# Designing a minibinder for a Bacteroidota ABM domain-containing protein

The target is an ABM domain-containing protein from Bacteroidota.

Target sequence: MNDKRIYVFAKWQVKDGQADKVIFLLKRVAQKSWEEEGNLCYKINRCSTDDNTIILFEGYSNEASQKRHQESPYFRQLVLGRILPLLEKREVIMTTPI

Starting binder: NFADQFSREEKLRIIRRLVELYKESGGLERYFDIIAKFANHIDPKELTKEEREELMELTDEALDFYDEYGGNEADENEEELTEEEIEELAKQ

Predicted complex (target, then binder):
């Protein structure tokens, strides 16, 4: 089996009052990621019972594509520079299909 | 949620005015925050093609300005626009 796909599951807990700003910025991140070769999906979900919890489902065709996303100028500027300070907690799980 | 009381047309009008104010202010984050709030609460399926194009242009304009002039530091003295001020924007 030559399954090189990477799926990323992230749980972001946003500081109270900041969820709308984070979602707005994250929509730009998703747009930029969709434009990259090797992006399979970028889905933004808000917890229905906790307005401050966001769940991300991301897919990449291989490790290089996922790394390209993480190392992009837009990721550094938007995610690391602008979004990360608005989070209380961030959990990221990198997975491969079985 | 305060944004839910406005129609789609009113939300677009508010966003349009807020983008102008945001840029005139030199990038005060309180305007960006409200733009984000209203834009997130518009269901694009409820918009006409022209309205979706306008929303995209307005949000791109705000994001481009934010990327250039916005910072990681919050203005500790910055106050959020009042509901009365936002309602006034909806009437213009």
């Amino acid at each position: 089996m030559n399954d090189k796909r990477i799926y990323v599951f992230a749980k972001w807990q946003v500081k109270d009052g900041q969820a709308d700003k984070v979602i707005f910025l994250l929509k730009r991140v998703a747009q930029k990621s969709w434009e990259e070769e090797g992006n399979l999906c970028y889905k933004i979900n808000r917890c229905s019972t906790d307005d401050n919890t966001i769940i991300l489902f991301e897919g990449y065709s291989n490790e290089a594509s996922q790394k390209r996303h993480q190392e992009s100028p837009y990721f550094r500027q938007l995610v690391l520079g602008r979004i990360l300070p608005l989070l209380e907690k961030r959990e990221v799980i990198m997975t491969t299909p079985i | 949620n305060f944004a839910d009381q406005f129609s789609r047309e009113e939300k677009l009008r508010i966003i349009r005015r807020l983008v102008e104010l945001y840029k005139e202010s030199g990038g005060l984050e309180r305007y960006f925050d409200i733009i984000a709030k209203f834009a997130n609460h518009i269901d694009p399926k409820e918009l006409t093609k022209e309205e979706r194009e306008e929303l995209m242009e307005l949000t791109d304009e705000a994001l481009d300005f934010y990327d250039e002039y916005g910072g990681n530091e919050a203005d500790e003295n910055e106050e959020e626009l009042t509901e009365e001020e936002i309602e006034e924007l909806a009437k213009q």

Every structure and binding outcome described here is computed, and none has been measured.

## Variant 1

Q: The first parent, or best design so far, is the starting binder. Its N40, in helix 2, hydrogen-bonds to the backbone of target D20 and rests against I23 and F24. What does N40->W do?

A: Predicted affinity falls sharply, and the change is dropped. The model cannot place the binder reliably, which suggests that the bulky indole ring does not fit here.

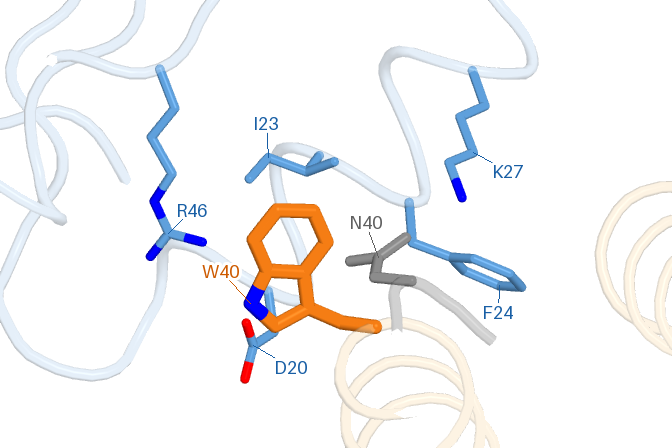
Binder change N40->W, with the old side chain in gray, the new one in orange and target residues, including D20, I23 and F24, in blue. In every panel, a dashed line is a polar contact in that particular model; some don't hold up in repeat predictions, and the text doesn't count them.

## Variant 2

Q: Binder F32, also in helix 2, lies against target K21 and F24. How does F32->Y fare?

A: The variant is a much poorer predicted binder, so F32 stays. No dependable complex emerges. Tyrosine adds only a hydroxyl, which may be crowded or buried without a hydrogen-bonding partner.

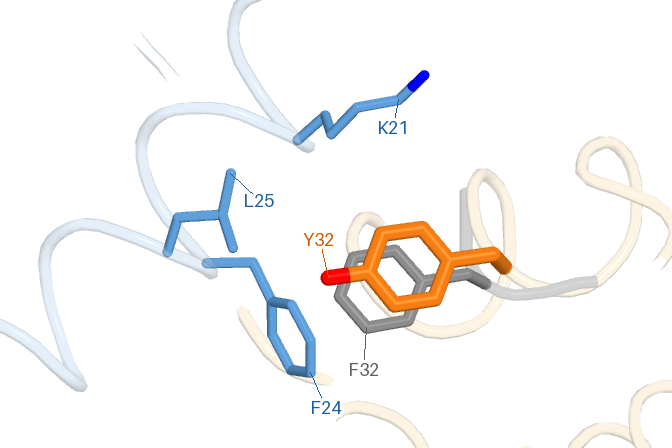
Binder change F32->Y beside target K21, F24 and L25.

## Variant 3

Q: N40->A replaces the binder amide that meets the target's D20 backbone, I23 and F24 with a methyl group. What follows?

A: Predicted affinity is essentially unchanged, and the parent keeps N40. Alanine touches D20 without the hydrogen bond, so that bond appears dispensable. The trouble with tryptophan is more plausibly its size.

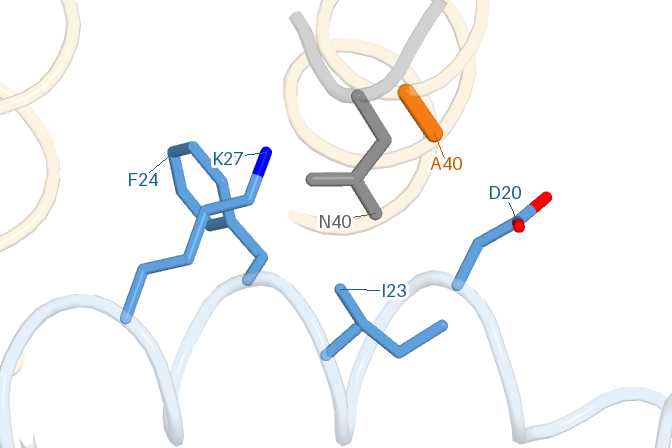
Binder change N40->A with target D20, I23, F24 and K27.

## Variant 4

Q: In helix 3, binder T59 contacts target F24. What is the effect of T59->M?

A: Predicted affinity decreases, and T59 remains. Methionine keeps the F24 contact and reaches target K27, while binder I35 meets F24 and binder N40 hydrogen-bonds to K27. These added contacts do not explain the loss, though fitting a long, flexible side chain beside F24 may carry a cost.

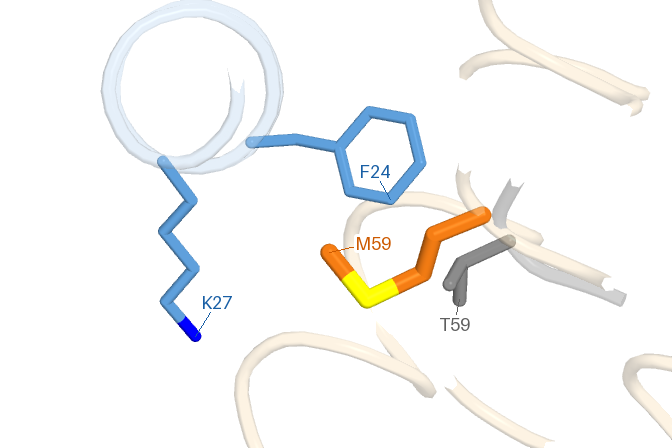
Binder change T59->M near target F24 and K27.

## Variant 5

Q: Binder H41, in helix 2, only grazes target D20. Does H41->K alter predicted binding?

A: The variant is about as likely to bind as the parent, by the model, and is not adopted. Lysine could in principle pair with the acidic D20, but it finds no lasting partner on the target.

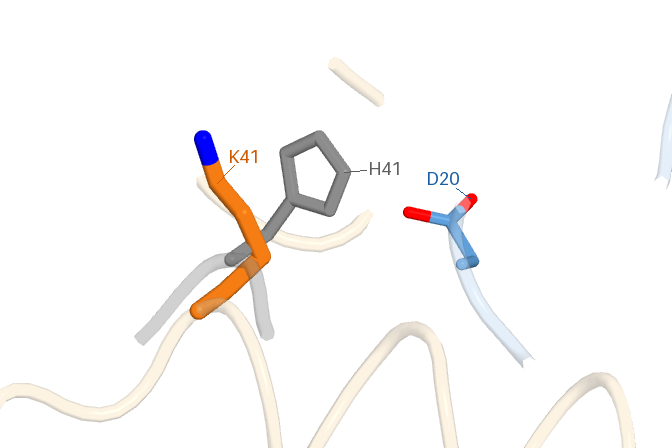
Binder change H41->K with target D20.

## Variant 6

Q: What happens with N40->H, which puts a polar ring where the binder's asparagine meets the target's D20 backbone, I23 and F24?

A: This is a poorer predicted binder, and the parent stands. Its position on the target is uncertain. Since alanine is tolerated and tryptophan is not, the ring's bulk probably matters more than its ability to form hydrogen bonds.

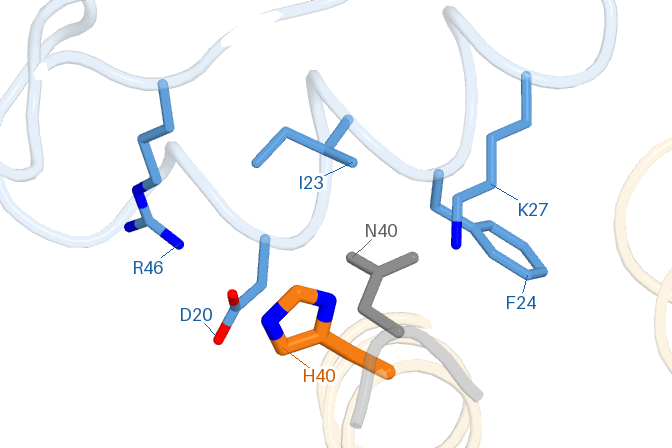
Binder change N40->H among target residues including D20, I23 and F24.

## Variant 7

Q: Binder G71 sits in a loop and just brushes target R82. What comes of G71->E?

A: Predicted affinity holds steady, so G71 is retained. The glutamate lies against target K21 and forms a salt bridge with it. Perhaps that attraction only repays the cost of drawing charged groups out of water and restraining a loop.

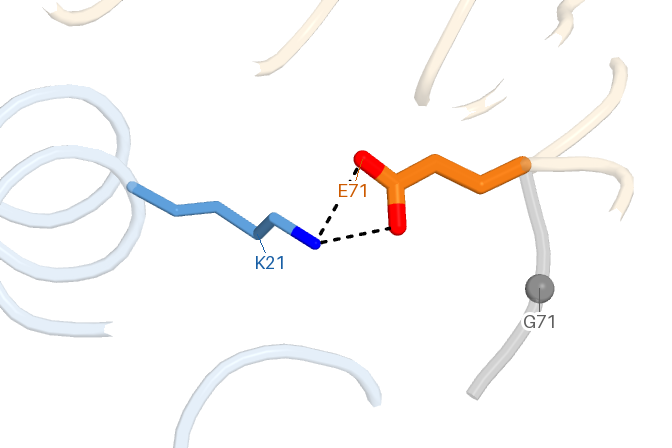
Binder change G71->E near target K21, with the old binder overlaid on the new pose.

## Variant 8

Q: The methyl group of binder A36, in helix 2, sits against target F24. How does the design respond to A36->K?

A: By the model, it becomes far less likely to bind, and A36 is kept. No trustworthy bound arrangement is found. Alanine probably lets the helix approach F24 closely, leaving little room for a long, charged side chain.

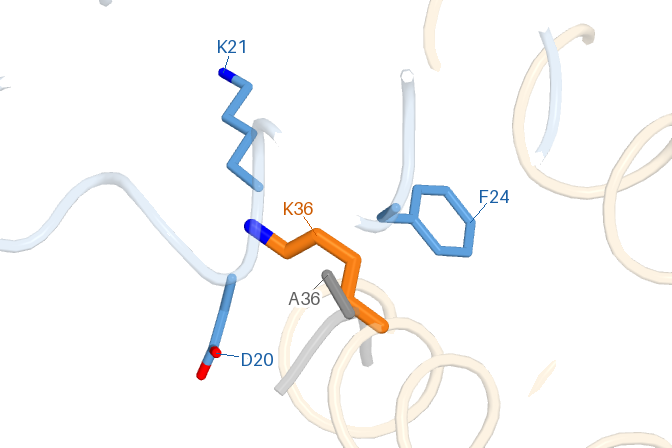
Binder change A36->K beside target D20, K21 and F24.

## Variant 9

Q: Binder L63, in helix 3, touches target F24 and R28. What does L63->V do?

A: Predicted affinity rises, and this variant becomes the parent. Valine keeps those contacts and adds target L25. Elsewhere, binder I35 meets F24, binder N40 hydrogen-bonds to target K27, and the backbone of binder D60 hydrogen-bonds to R28.

Valine's shape may let the helices settle against the target better than leucine's does. The I35 and N40 contacts also appear with T59->M, so they alone do not ensure a gain.

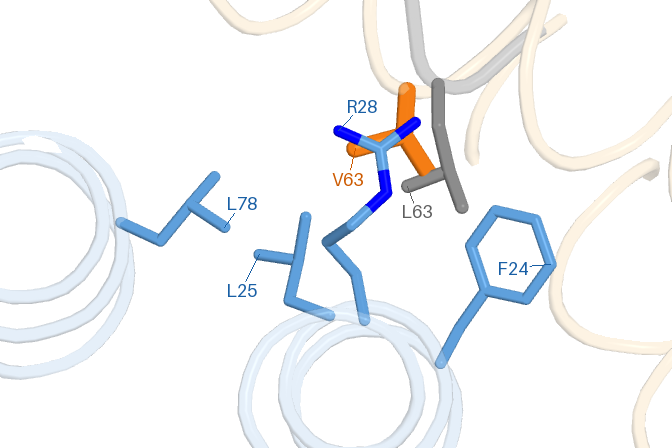
Binder change L63->V with target F24, L25, R28 and L78.

## Variant 10

Q: The binder's V63 now contacts target F24, L25 and R28. How does V63->W compare with this parent?

A: There is little difference in predicted affinity, and V63 stays. Tryptophan lies against target F24, K27 and R28 and hydrogen-bonds to the F24 backbone. Binder D60 loses its salt bridge and backbone hydrogen bond to R28, while binder D67 gains a salt bridge to that arginine.

The gains and losses seem to cancel. Because so large a residue is tolerated, small size alone cannot explain valine's advantage over leucine.

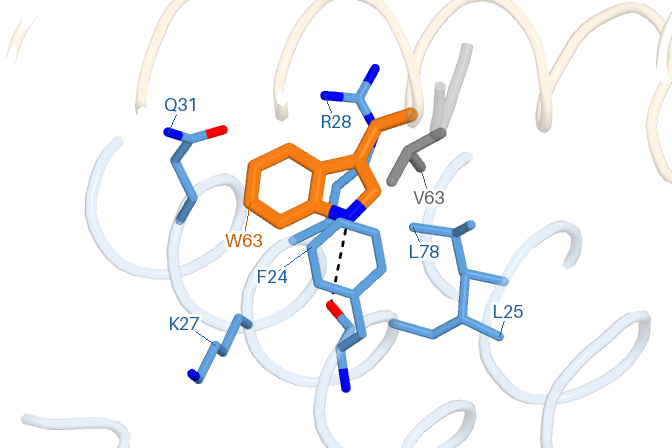
Binder change V63->W among target residues including F24, L25, K27 and R28.

## Variant 11

Q: In this parent, binder N40 touches target F24 and hydrogen-bonds to K27 and the D20 backbone. What is the result of N40->M?

A: Predicted affinity falls, so the change is discarded. Methionine contacts target D20, I23, F24 and K27 but makes neither hydrogen bond. Binder I35 loses touch with F24, and binder E29 no longer nestles against target K21. As with tryptophan and histidine, a residue larger than asparagine may disturb the seating of helix 2.

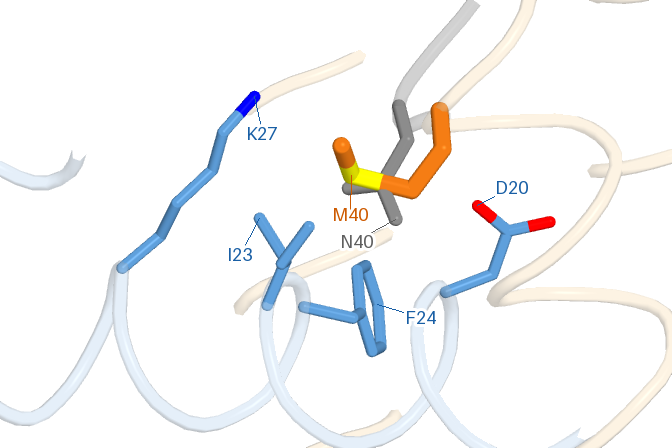
Binder change N40->M with target D20, I23, F24 and K27.

## Variant 12

Q: Binder E50, in helix 3, has no persistent contact with the target. What does the charge reversal E50->K do?

A: It leaves predicted affinity about where it is, and E50 remains. Lysine does not engage the target either, so this position is probably too distant for its charge to matter much.

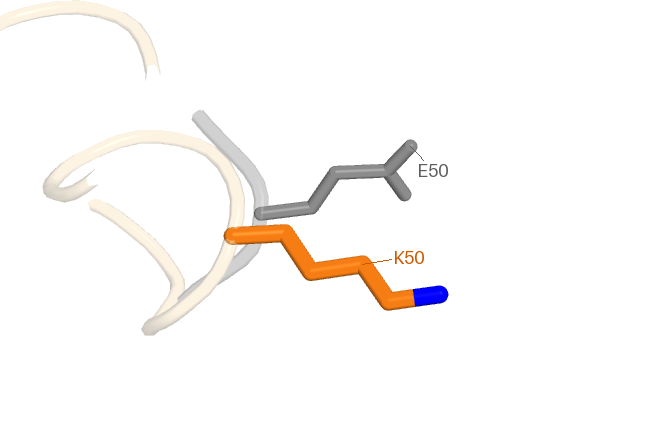
Binder change E50->K, with no target residue near enough to be drawn.

## Variant 13

Q: Binder T59 still rests against target F24. What follows from T59->S, which removes a methyl group and keeps the hydroxyl?

A: The variant is a better predicted binder and becomes the parent, carrying both S59 and V63. Serine still touches F24, and binder A62 now meets it too. Together with the loss from methionine, this suggests that less bulk at position 59 lets helix 3 fit more closely around F24.

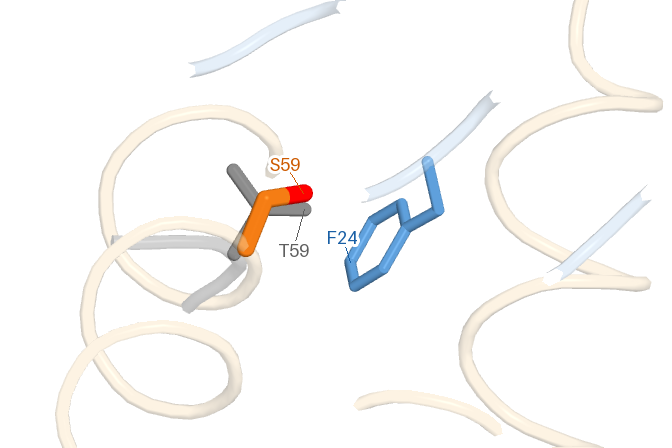
Binder change T59->S beside target F24.

## Variant 14

Q: Binder E79 lies in a loop and has no regular partner on the target. Does E79->H make a difference?

A: The model rates binding about as likely as before, and the parent is retained. Histidine also makes no sustained contact, as expected for a position outside the interface.

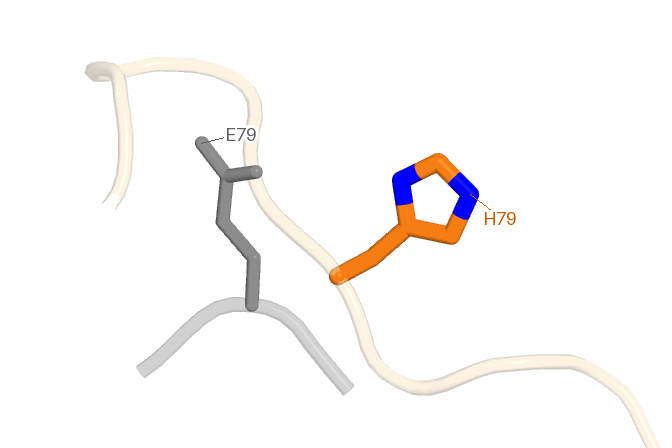
Binder change E79->H, with no target residue close enough to show.

## Variant 15

Q: Binder D67, in helix 3, touches target L78 and hydrogen-bonds through its own backbone to target R82. How does D67->E fare?

A: Predicted affinity barely moves, so D67 is kept. The longer glutamate preserves those interactions and adds a salt bridge to target R28. That arginine already pairs with binder D60 and D64, so another acid may have little to contribute.

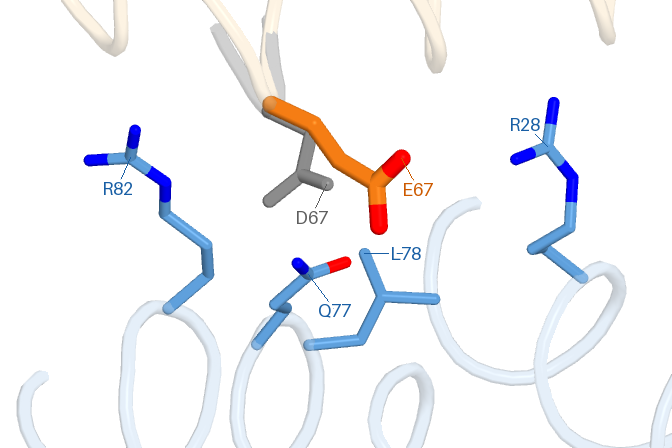
Binder change D67->E with target R28, Q77, L78 and R82.

## Variant 16

Q: Binder E29, in helix 2, lies along target K21 and forms a salt bridge with it. What does E29->Y do?

A: Predicted affinity decreases greatly, and E29 stays. Tyrosine still touches K21 and hydrogen-bonds to it and to target Q18, but the salt bridge is gone. Neutral hydrogen bonds apparently cannot replace the charge pairing here, although the ring's bulk may also contribute.

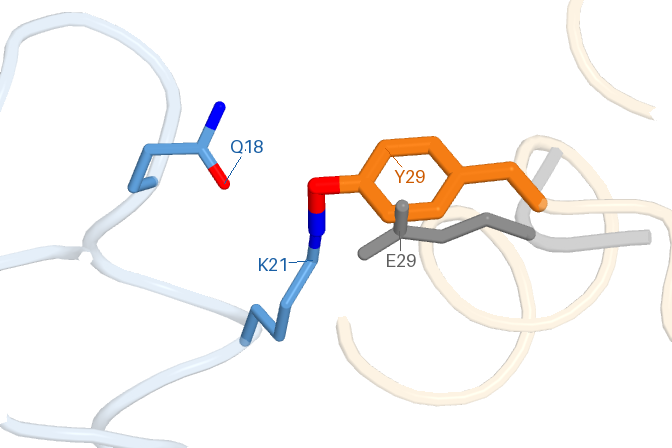
Binder change E29->Y near target Q18 and K21.

## The final design

The best design is variant 13, which combines L63->V and T59->S. It is a far better predicted binder than the starting design, and its interface is modelled with confidence.

Final binder: NFADQFSREEKLRIIRRLVELYKESGGLERYFDIIAKFANHIDPKELTKEEREELMELSDEAVDFYDEYGGNEADENEEELTEEEIEELAKQ

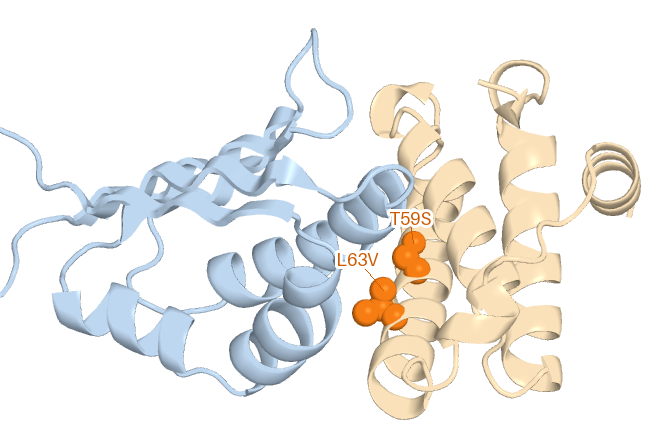
The whole final complex, with the target in pale blue, the binder in pale orange and the side chains that differ from the start as orange spheres.

## What this target wants from a binder

The predictions favor a close, largely nonpolar fit around target F24, supplied by binder F32, I35, A36 and A39 in helix 2 and S59, A62 and V63 in helix 3. They prefer phenylalanine to tyrosine at 32, alanine to lysine at 36, and serine to threonine or methionine at 59. At 63, valine is favored over leucine, and tryptophan does about as well as valine. Position 40 suits a compact residue, either asparagine or alanine.

Around this core, binder acids meet the target's basic residues: E29 and D33 pair with K21, and D60 and D64 with R28. Of these acids only E29 is tested directly, and its negative charge appears worth keeping. Binder Y66 and D67 extend the interface to target L25, L78 and R82.

The predictions argue against added bulk at binder positions 36, 40 and 59, and against tyrosine at 29 or 32. Extra salt bridges from 67 or 71 bring no clear benefit, nor do changes at 41, 50 or 79. On this surface, predicted affinity seems to depend more on how well the helices fit than on how many contacts they make.